# Mutations in a minibinder against a putative *Jatrophihabitans* restriction endonuclease

The binder covered a largely hydrophobic surface of helices and strands, edged by charged loops, on a putative restriction endonuclease from *Jatrophihabitans* (possibly one domain of it).

Target sequence: MSAVFDLIERREWTPETLHALLAEPRDHDLDWRRFEIVDGVLLVSPQSTPRHELVVAKLIVALGAAVPAGHRAIGAVGIGIGRSYRVTDVTVVADRVFGRHDATTQPGDVLLAVEVESPSSVTTDRITKPAQYAAAGIPHFWRIETSPLVLHAYRLVDGVYAPAGSWRAGETARVTEPFAVDLDVAGLLPA

Starting binder sequence: MKRFKFKPKSKDFEEAIKEFAKALGSSDSSIVEFVIKFLKRIEEIFQKSGVDPDELVVDFDDGDDGDGDDDGDLPIRIQIVRRQ

Structure prediction before any mutation:
Amino acid sequence: MSAVFDLIERREWTPETLHALLAEPRDHDLDWRRFEIVDGVLLVSPQSTPRHELVVAKLIVALGAAVPAGHRAIGAVGIGIGRSYRVTDVTVVADRVFGRHDATTQPGDVLLAVEVESPSSVTTDRITKPAQYAAAGIPHFWRIETSPLVLHAYRLVDGVYAPAGSWRAGETARVTEPFAVDLDVAGLLPA
Amino acid sequence: MKRFKFKPKSKDFEEAIKEFAKALGSSDSSIVEFVIKFLKRIEEIFQKSGVDPDELVVDFDDGDDGDGDDDGDLPIRIQIVRRQ
Repeated sequence: MSAVFDLIERREWTPETLHALLAEPRDHDLDWRRFEIVDGVLLVSPQSTPRHELVVAKLIVALGAAVPAGHRAIGAVGIGIGRSYRVTDVTVVADRVFGRHDATTQPGDVLLAVEVESPSSVTTDRITKPAQYAAAGIPHFWRIETSPLVLHAYRLVDGVYAPAGSWRAGETARVTEPFAVDLDVAGLLPA
Repeated sequence: MKRFKFKPKSKDFEEAIKEFAKALGSSDSSIVEFVIKFLKRIEEIFQKSGVDPDELVVDFDDGDDGDGDDDGDLPIRIQIVRRQ
């Protein structure tokens, strides 16, 4: 009831309204990760592929082994940024996130946001999301191309992301920020 | 650019669903089914509410500009507009 009233009164989508609608018992198949919000407009994305999910899983394992104390590498996180709500592919978050019951993570809790590209997400992953994450103060952003495999690392400098390194399959990404991690880029997908 | 209007609690709702599905009779039927499921969920909520609903507008780029890739239509945008 209140979710319907909020939607009607504001004529815009919010994370609270979205999650209230998804919590209803008869709708177990609507995956929250396929929904984003940009300035009150709801966006629906295609289902991820097994290739995409494999890269995500490999990254969570590699980052999880390397994250500093007080942080964890996890998968998708919904981040509230002004009137927008963005869903990452892989996220390094501060531990304090796990003590909250909010459906929405704040940018200040995110050390690293990672996007794994698909053909349908290229502009979003290269332009729109990086700009929003940078404006929100997220200190590190990675972008993973999957055909061919390329890892692009960025760090926040004066409100924009500056390149911090780029590595392709056959190389080891020797990252020092936000924390030390060595990543075999070819290892993110099968040969 | 394709635009579809959905008016919850109206006789036209099911016809709008059929037109949406027909226009996207491409290989990306899974996102169509997902969006239809979401729209029907909204319809159920408005049926129970007793509140007169606004209109939902669904927009997407259909990819006719020489790129036959189904990914060119995505993401699908859903917004709420005041009923005329």

The 84-residue binder met this surface mainly through its second helix and third strand. Nothing was measured in the laboratory: all structures and effects were computed. Each candidate was made from, and compared with, the best design so far, called the parent.

## 1. Phe34→Arg and Arg82→Ser

This pair was predicted to impair binding greatly. In the binder's second helix, Phe34 had rested against target Leu30, Arg34, Phe35 and Val44. Arginine lost Leu30 and Val44, hydrogen-bonded to target Gln47, and brought positive charge near target Arg34, probably a poor exchange. Binder Ser82 hydrogen-bonded to target Arg11.

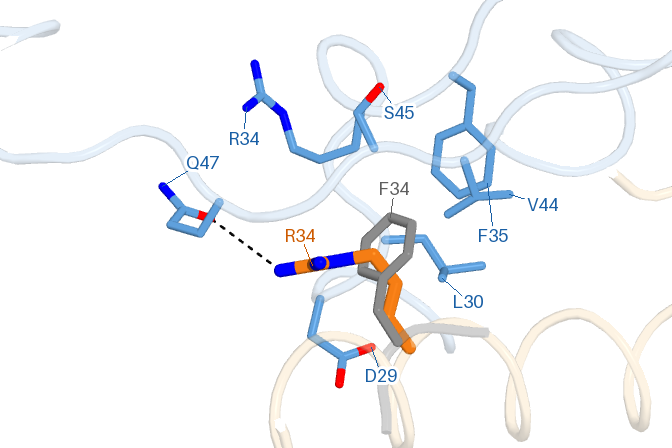
Phe34→Arg (old side chain gray, new orange) among target residues (blue), including Leu30, Arg34, Phe35 and Val44. Here and below, any dashes link polar atoms that lie close in one sampled model; some don't hold up in repeat predictions, and the text doesn't count them.

## 2. Phe34→His and Gln79→Lys

In this candidate, the modelled association was weaker than in the parent. Binder His34 hydrogen-bonded to the backbone of target Asp31 but lost Val44, suggesting that a polar ring suited the site less well. Binder position 79 still touched target Val41, while the salt bridge from binder Asp54 to target Arg11 disappeared.

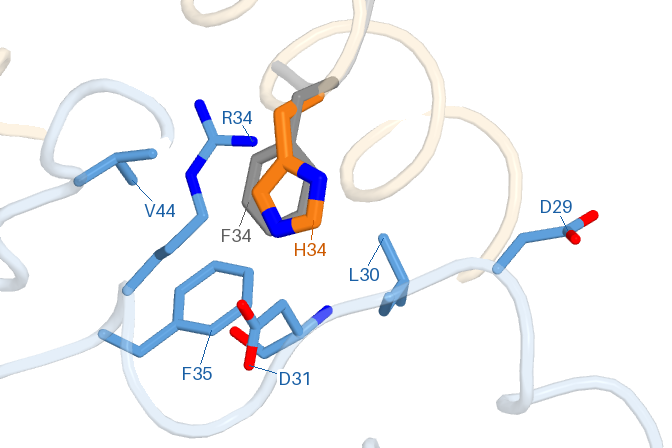
Phe34→His beside target Leu30, Asp31, Arg34 and Phe35.

## 3. Phe34→Met and Ile80→Leu

In the model, these mutations left binding about the same. Binder Met34 kept all of phenylalanine's partners and added target Asp31, so hydrophobic character may have mattered more than aromaticity. In the binder's third strand, Leu80 retained target Leu7 but lost Arg11 and Trp13. The parent was kept.

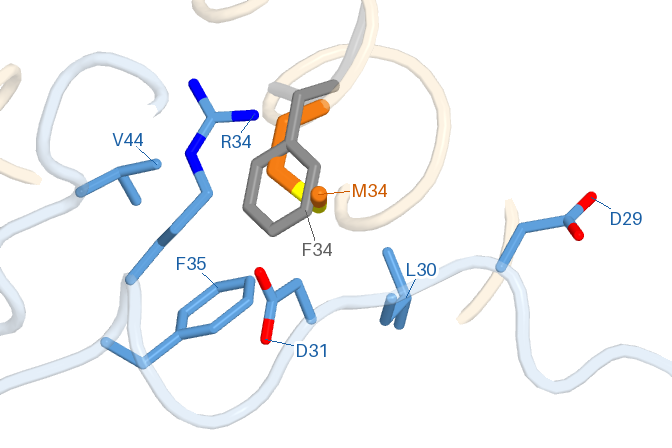
Phe34→Met with target Leu30, Asp31, Phe35 and Val44.

## 4. Lys37→Leu and Asp52→Tyr

The computed effect of this pair on binding was essentially null. Binder Leu37 exchanged lysine's salt bridge with target Asp29 for contact with His28. Binder Tyr52, at a loop position previously without steady contact, only grazed target Ile8. The salt bridge appeared dispensable in this combination, and the parent was retained.

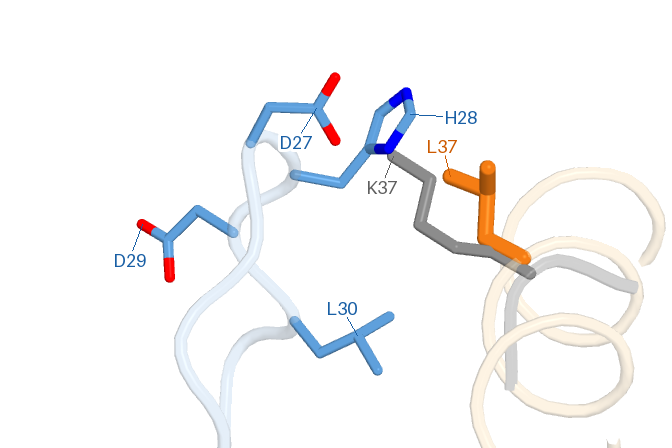
Lys37→Leu near target Asp27, His28, Asp29 and Leu30.

## 5. Val51→Ala and Ile78→Tyr

Our calculations indicated that these mutations strongly disfavored complex formation, and the binder could not be placed reliably. Binder Val51 had touched target Phe5 and Ile8. Binder Ile78 had lain against target Leu42, its backbone hydrogen-bonded to Leu42 and Trp13. Tyrosine may have crowded this strand pairing, although alanine could also have cost hydrophobic contact.

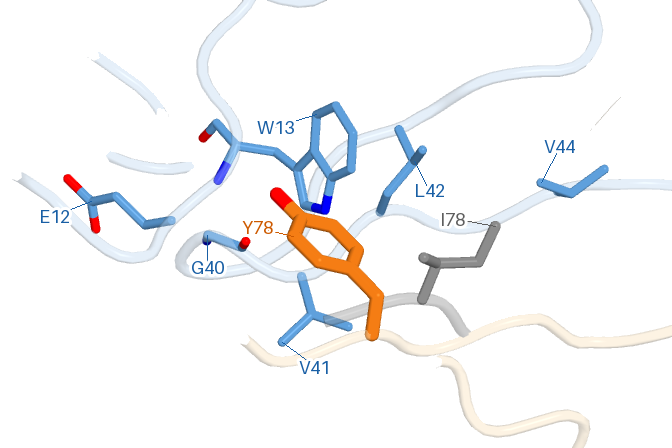
Ile78→Tyr laid onto the parent's pose, near target Trp13, Leu42 and Val44.

## 6. Arg41→Lys and Ile76→Val

Carrying these mutations, the binder was predicted to bind better than the parent. In the second helix, Arg41 had formed a salt bridge with target Asp27. Lysine instead hydrogen-bonded to the backbone of target Leu21 and Glu24 and lay against Leu22 and Leu30, perhaps fitting more closely with its slimmer tip. Binder Val76 preserved the backbone pairing with target Val44. Neither mutation was tested alone, and both passed into the new parent.

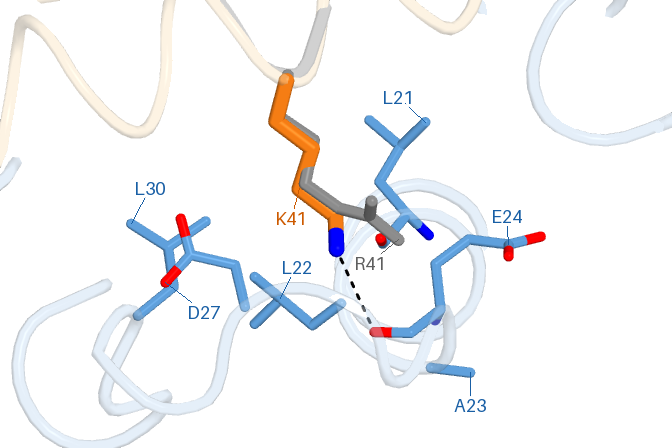
Arg41→Lys among target Leu21, Leu22, Glu24, Asp27 and Leu30.

## 7. Phe38→Trp and Lys41→Arg

This pair was computed to impair binding severely. Binder Phe38 had occupied a pocket of target Trp13, Leu30, Phe35 and Leu42, and tryptophan additionally reached Leu18, Leu21 and Leu22. Binder Arg41 regained its salt bridge to target Asp27 but lost Leu22 and Leu30. Binder Ile31 lost target Val44, hinting that the added bulk shifted the helix.

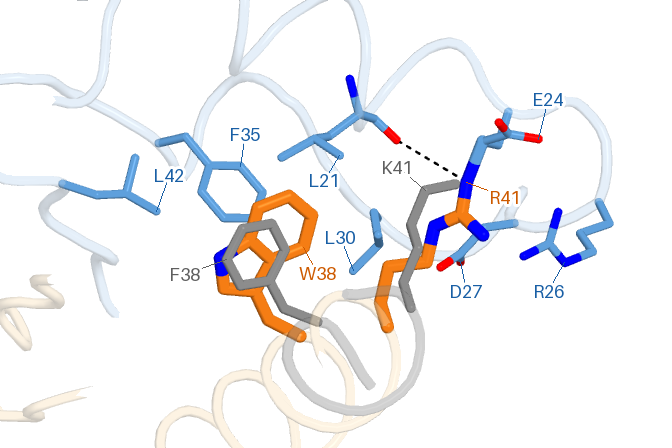
Phe38→Trp and Lys41→Arg with target Leu21, Asp27, Leu30, Phe35 and Leu42.

## 8. Asp73→Val and Ile78→Trp

Here the predicted association was far weaker than in the parent, and no dependable binding mode emerged. Binder Asp73, in a loop, had touched target Pro46. As with tyrosine, a large ring at binder position 78 may have obstructed the pairing with target Leu42, though a contribution from Val73 could not be excluded.

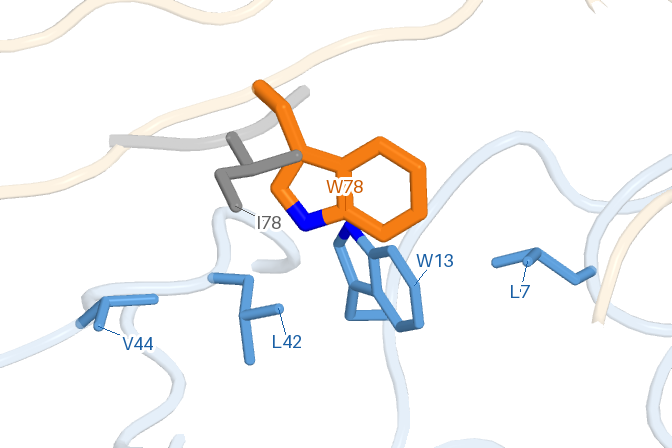
Ile78→Trp laid onto the parent's pose, near target Leu7, Trp13, Leu42 and Val44.

## 9. Ile31→Gln and Arg82→Trp

In the model, these mutations left the binder much worse at binding. Its helical Ile31 had covered target Val44, Ser45 and Pro46. Glutamine kept Pro46 and hydrogen-bonded to target Arg34 and the Val44 backbone, possibly a poor substitute for nonpolar packing. Binder Trp82 added target Leu7 and Ile8, while binder Phe46 lost Ile8.

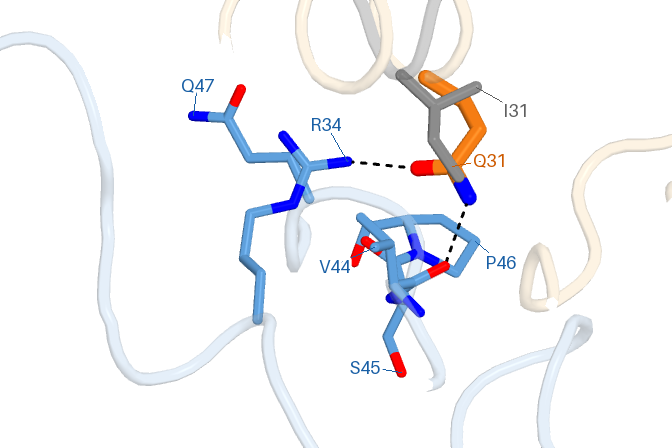
Ile31→Gln beside target Arg34, Val44, Ser45 and Pro46.

## 10. Phe34→Lys and Leu56→Ile

The computed effect on binding was highly unfavorable, with the binder's position left uncertain. Leu56, in its second strand, had made no steady target contact. The likelier cause was binder Lys34, which, like arginine, would put positive charge into a hydrophobic site bordered by target Arg34.

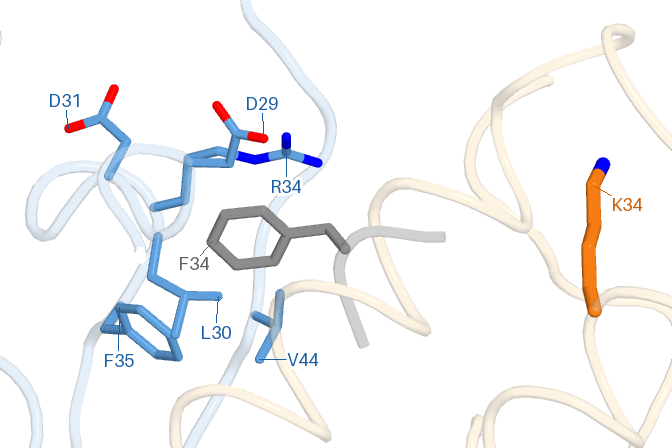
Phe34→Lys laid onto the parent's pose, near target Leu30, Arg34, Phe35 and Val44.

## 11. Phe38→Ile and Gln79→Lys

Our calculations indicated that this pair disfavored complex formation. Binder Ile38 kept target Leu30 and Phe35 but no longer reached Trp13 or Leu42, probably underfilling the pocket. Binder Lys79 still touched target Val41, but it had also appeared in candidate 2 and may have contributed to both losses.

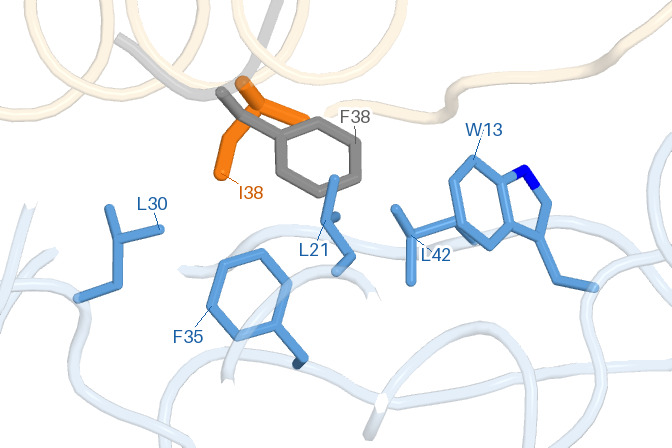
Phe38→Ile with target Trp13, Leu30, Phe35 and Leu42.

## 12. Asp54→Ser and Val76→Ile

With these mutations, the binder was expected to bind far worse than the parent. Its loop residue Asp54 had only brushed target Ile8 and Arg11, and serine made no steady contact. Binder Ile76 kept the backbone bond to target Val44, but binder Ile31 lost Val44 and Pro46, and binder Phe34 lost target Arg34. These shifts did not readily explain so large a drop, since the starting design had also carried Ile76.

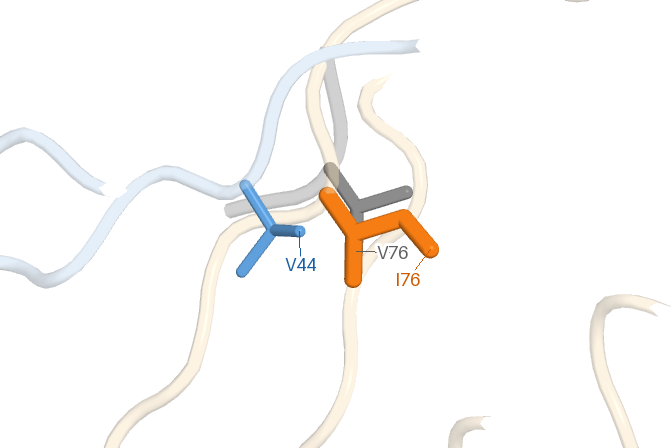
Val76→Ile beside target Val44.

## 13. Val35→Asp and Ile45→Thr

This pair was predicted to impair binding sharply and gave no trustworthy arrangement of the complex. On the binder's second helix, Val35 had touched target Val44, and Ile45 had touched target Val4 and Leu21. Placing charged or polar groups against these nonpolar partners was presumably costly, though the two effects could not be separated.

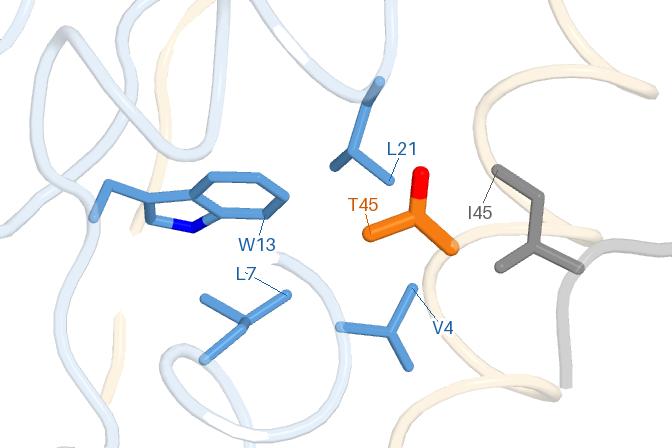
Ile45→Thr laid onto the parent's pose, near target Val4, Leu7, Trp13 and Leu21.

## 14. Asp54→Asn and Pro75→Tyr

In this candidate, modelled binding was much weaker than in the parent. Binder Asn54, like serine, made no steady contact. Opening the binder's third strand, Pro75 had just grazed target Val44, whereas tyrosine rested on Leu43. Binder Ile31 and Val35 both lost target Val44, and binder Ile80 lost target Arg11. Either the added ring or the missing negative charge may have unsettled the interface.

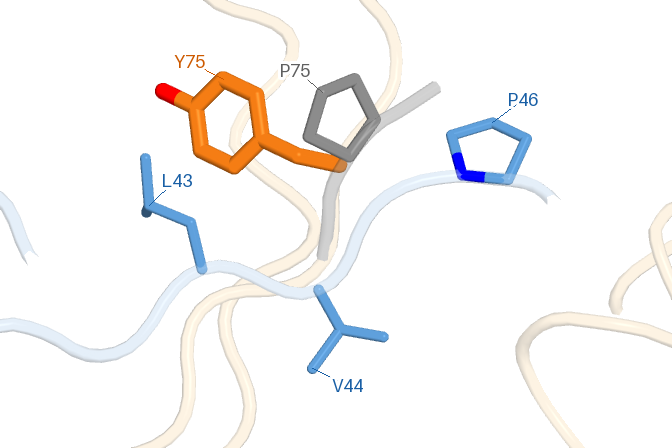
Pro75→Tyr near target Leu43, Val44 and Pro46.

## 15. Pro75→Leu and Arg82→Glu

In the model, these mutations left the binder better at binding. Its Leu75 made no steady target contact. In the binder's terminal loop, Arg82 had sat close to the like-charged target Arg11. Glutamate kept that contact and plausibly relieved repulsion, although no salt bridge appeared. Serine and tryptophan had also removed this charge, but alongside polar substitutions in the helix that may have masked any benefit. Binder Asp73 also gained target Ser120 and Ser121. Both mutations were kept, with their separate contributions unresolved.

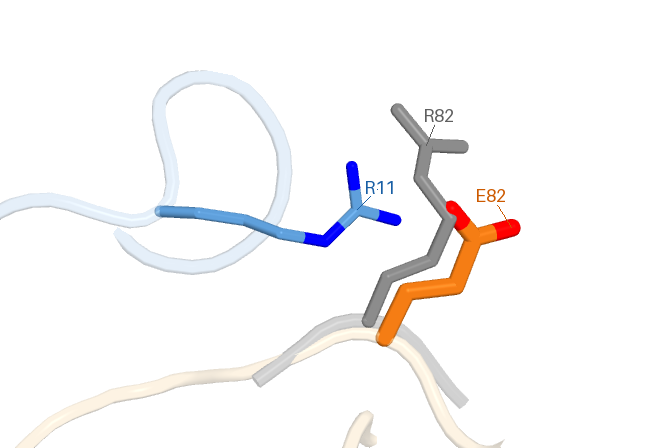
Arg82→Glu beside target Arg11.

## The final design and the target's preferences

Candidate 15 was the best overall, combining Arg41→Lys, Pro75→Leu, Ile76→Val and Arg82→Glu. Its interface was modelled with confidence, and its predicted binding was far better than that of the starting design.

Final binder sequence: MKRFKFKPKSKDFEEAIKEFAKALGSSDSSIVEFVIKFLKKIEEIFQKSGVDPDELVVDFDDGDDGDGDDDGDLLVRIQIVERQ

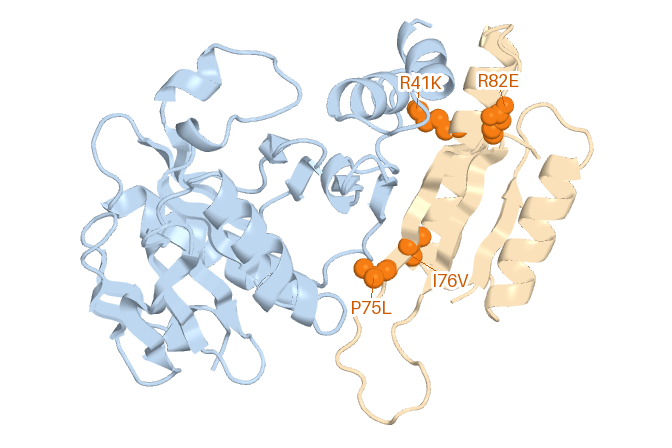
The final complex, with the target pale blue, the binder pale orange and side chains differing from the start as orange spheres.

Because mutations came in pairs, preferences at single positions remained inferences. The predictions favored a hydrophobic helix face: binder Ile31 and Val35 against target Val44, phenylalanine or methionine at 34, phenylalanine at 38 in the pocket lined by target Trp13, and Ile45 against target Leu21. They also favored compact, branched side chains at binder positions 76 and 78, whose backbones paired with target Val44 and Leu42.

At the edges, the favored design placed Lys41 against target Leu22 and Leu30, Asp54 and Glu82 near target Arg11, and Asp73 in hydrogen bonds with target Val122 through Thr124. The predictions argued against polar or charged residues in the helix's hydrophobic sites, large rings at 78, tryptophan or isoleucine at 38, and giving up the negative charge at 54.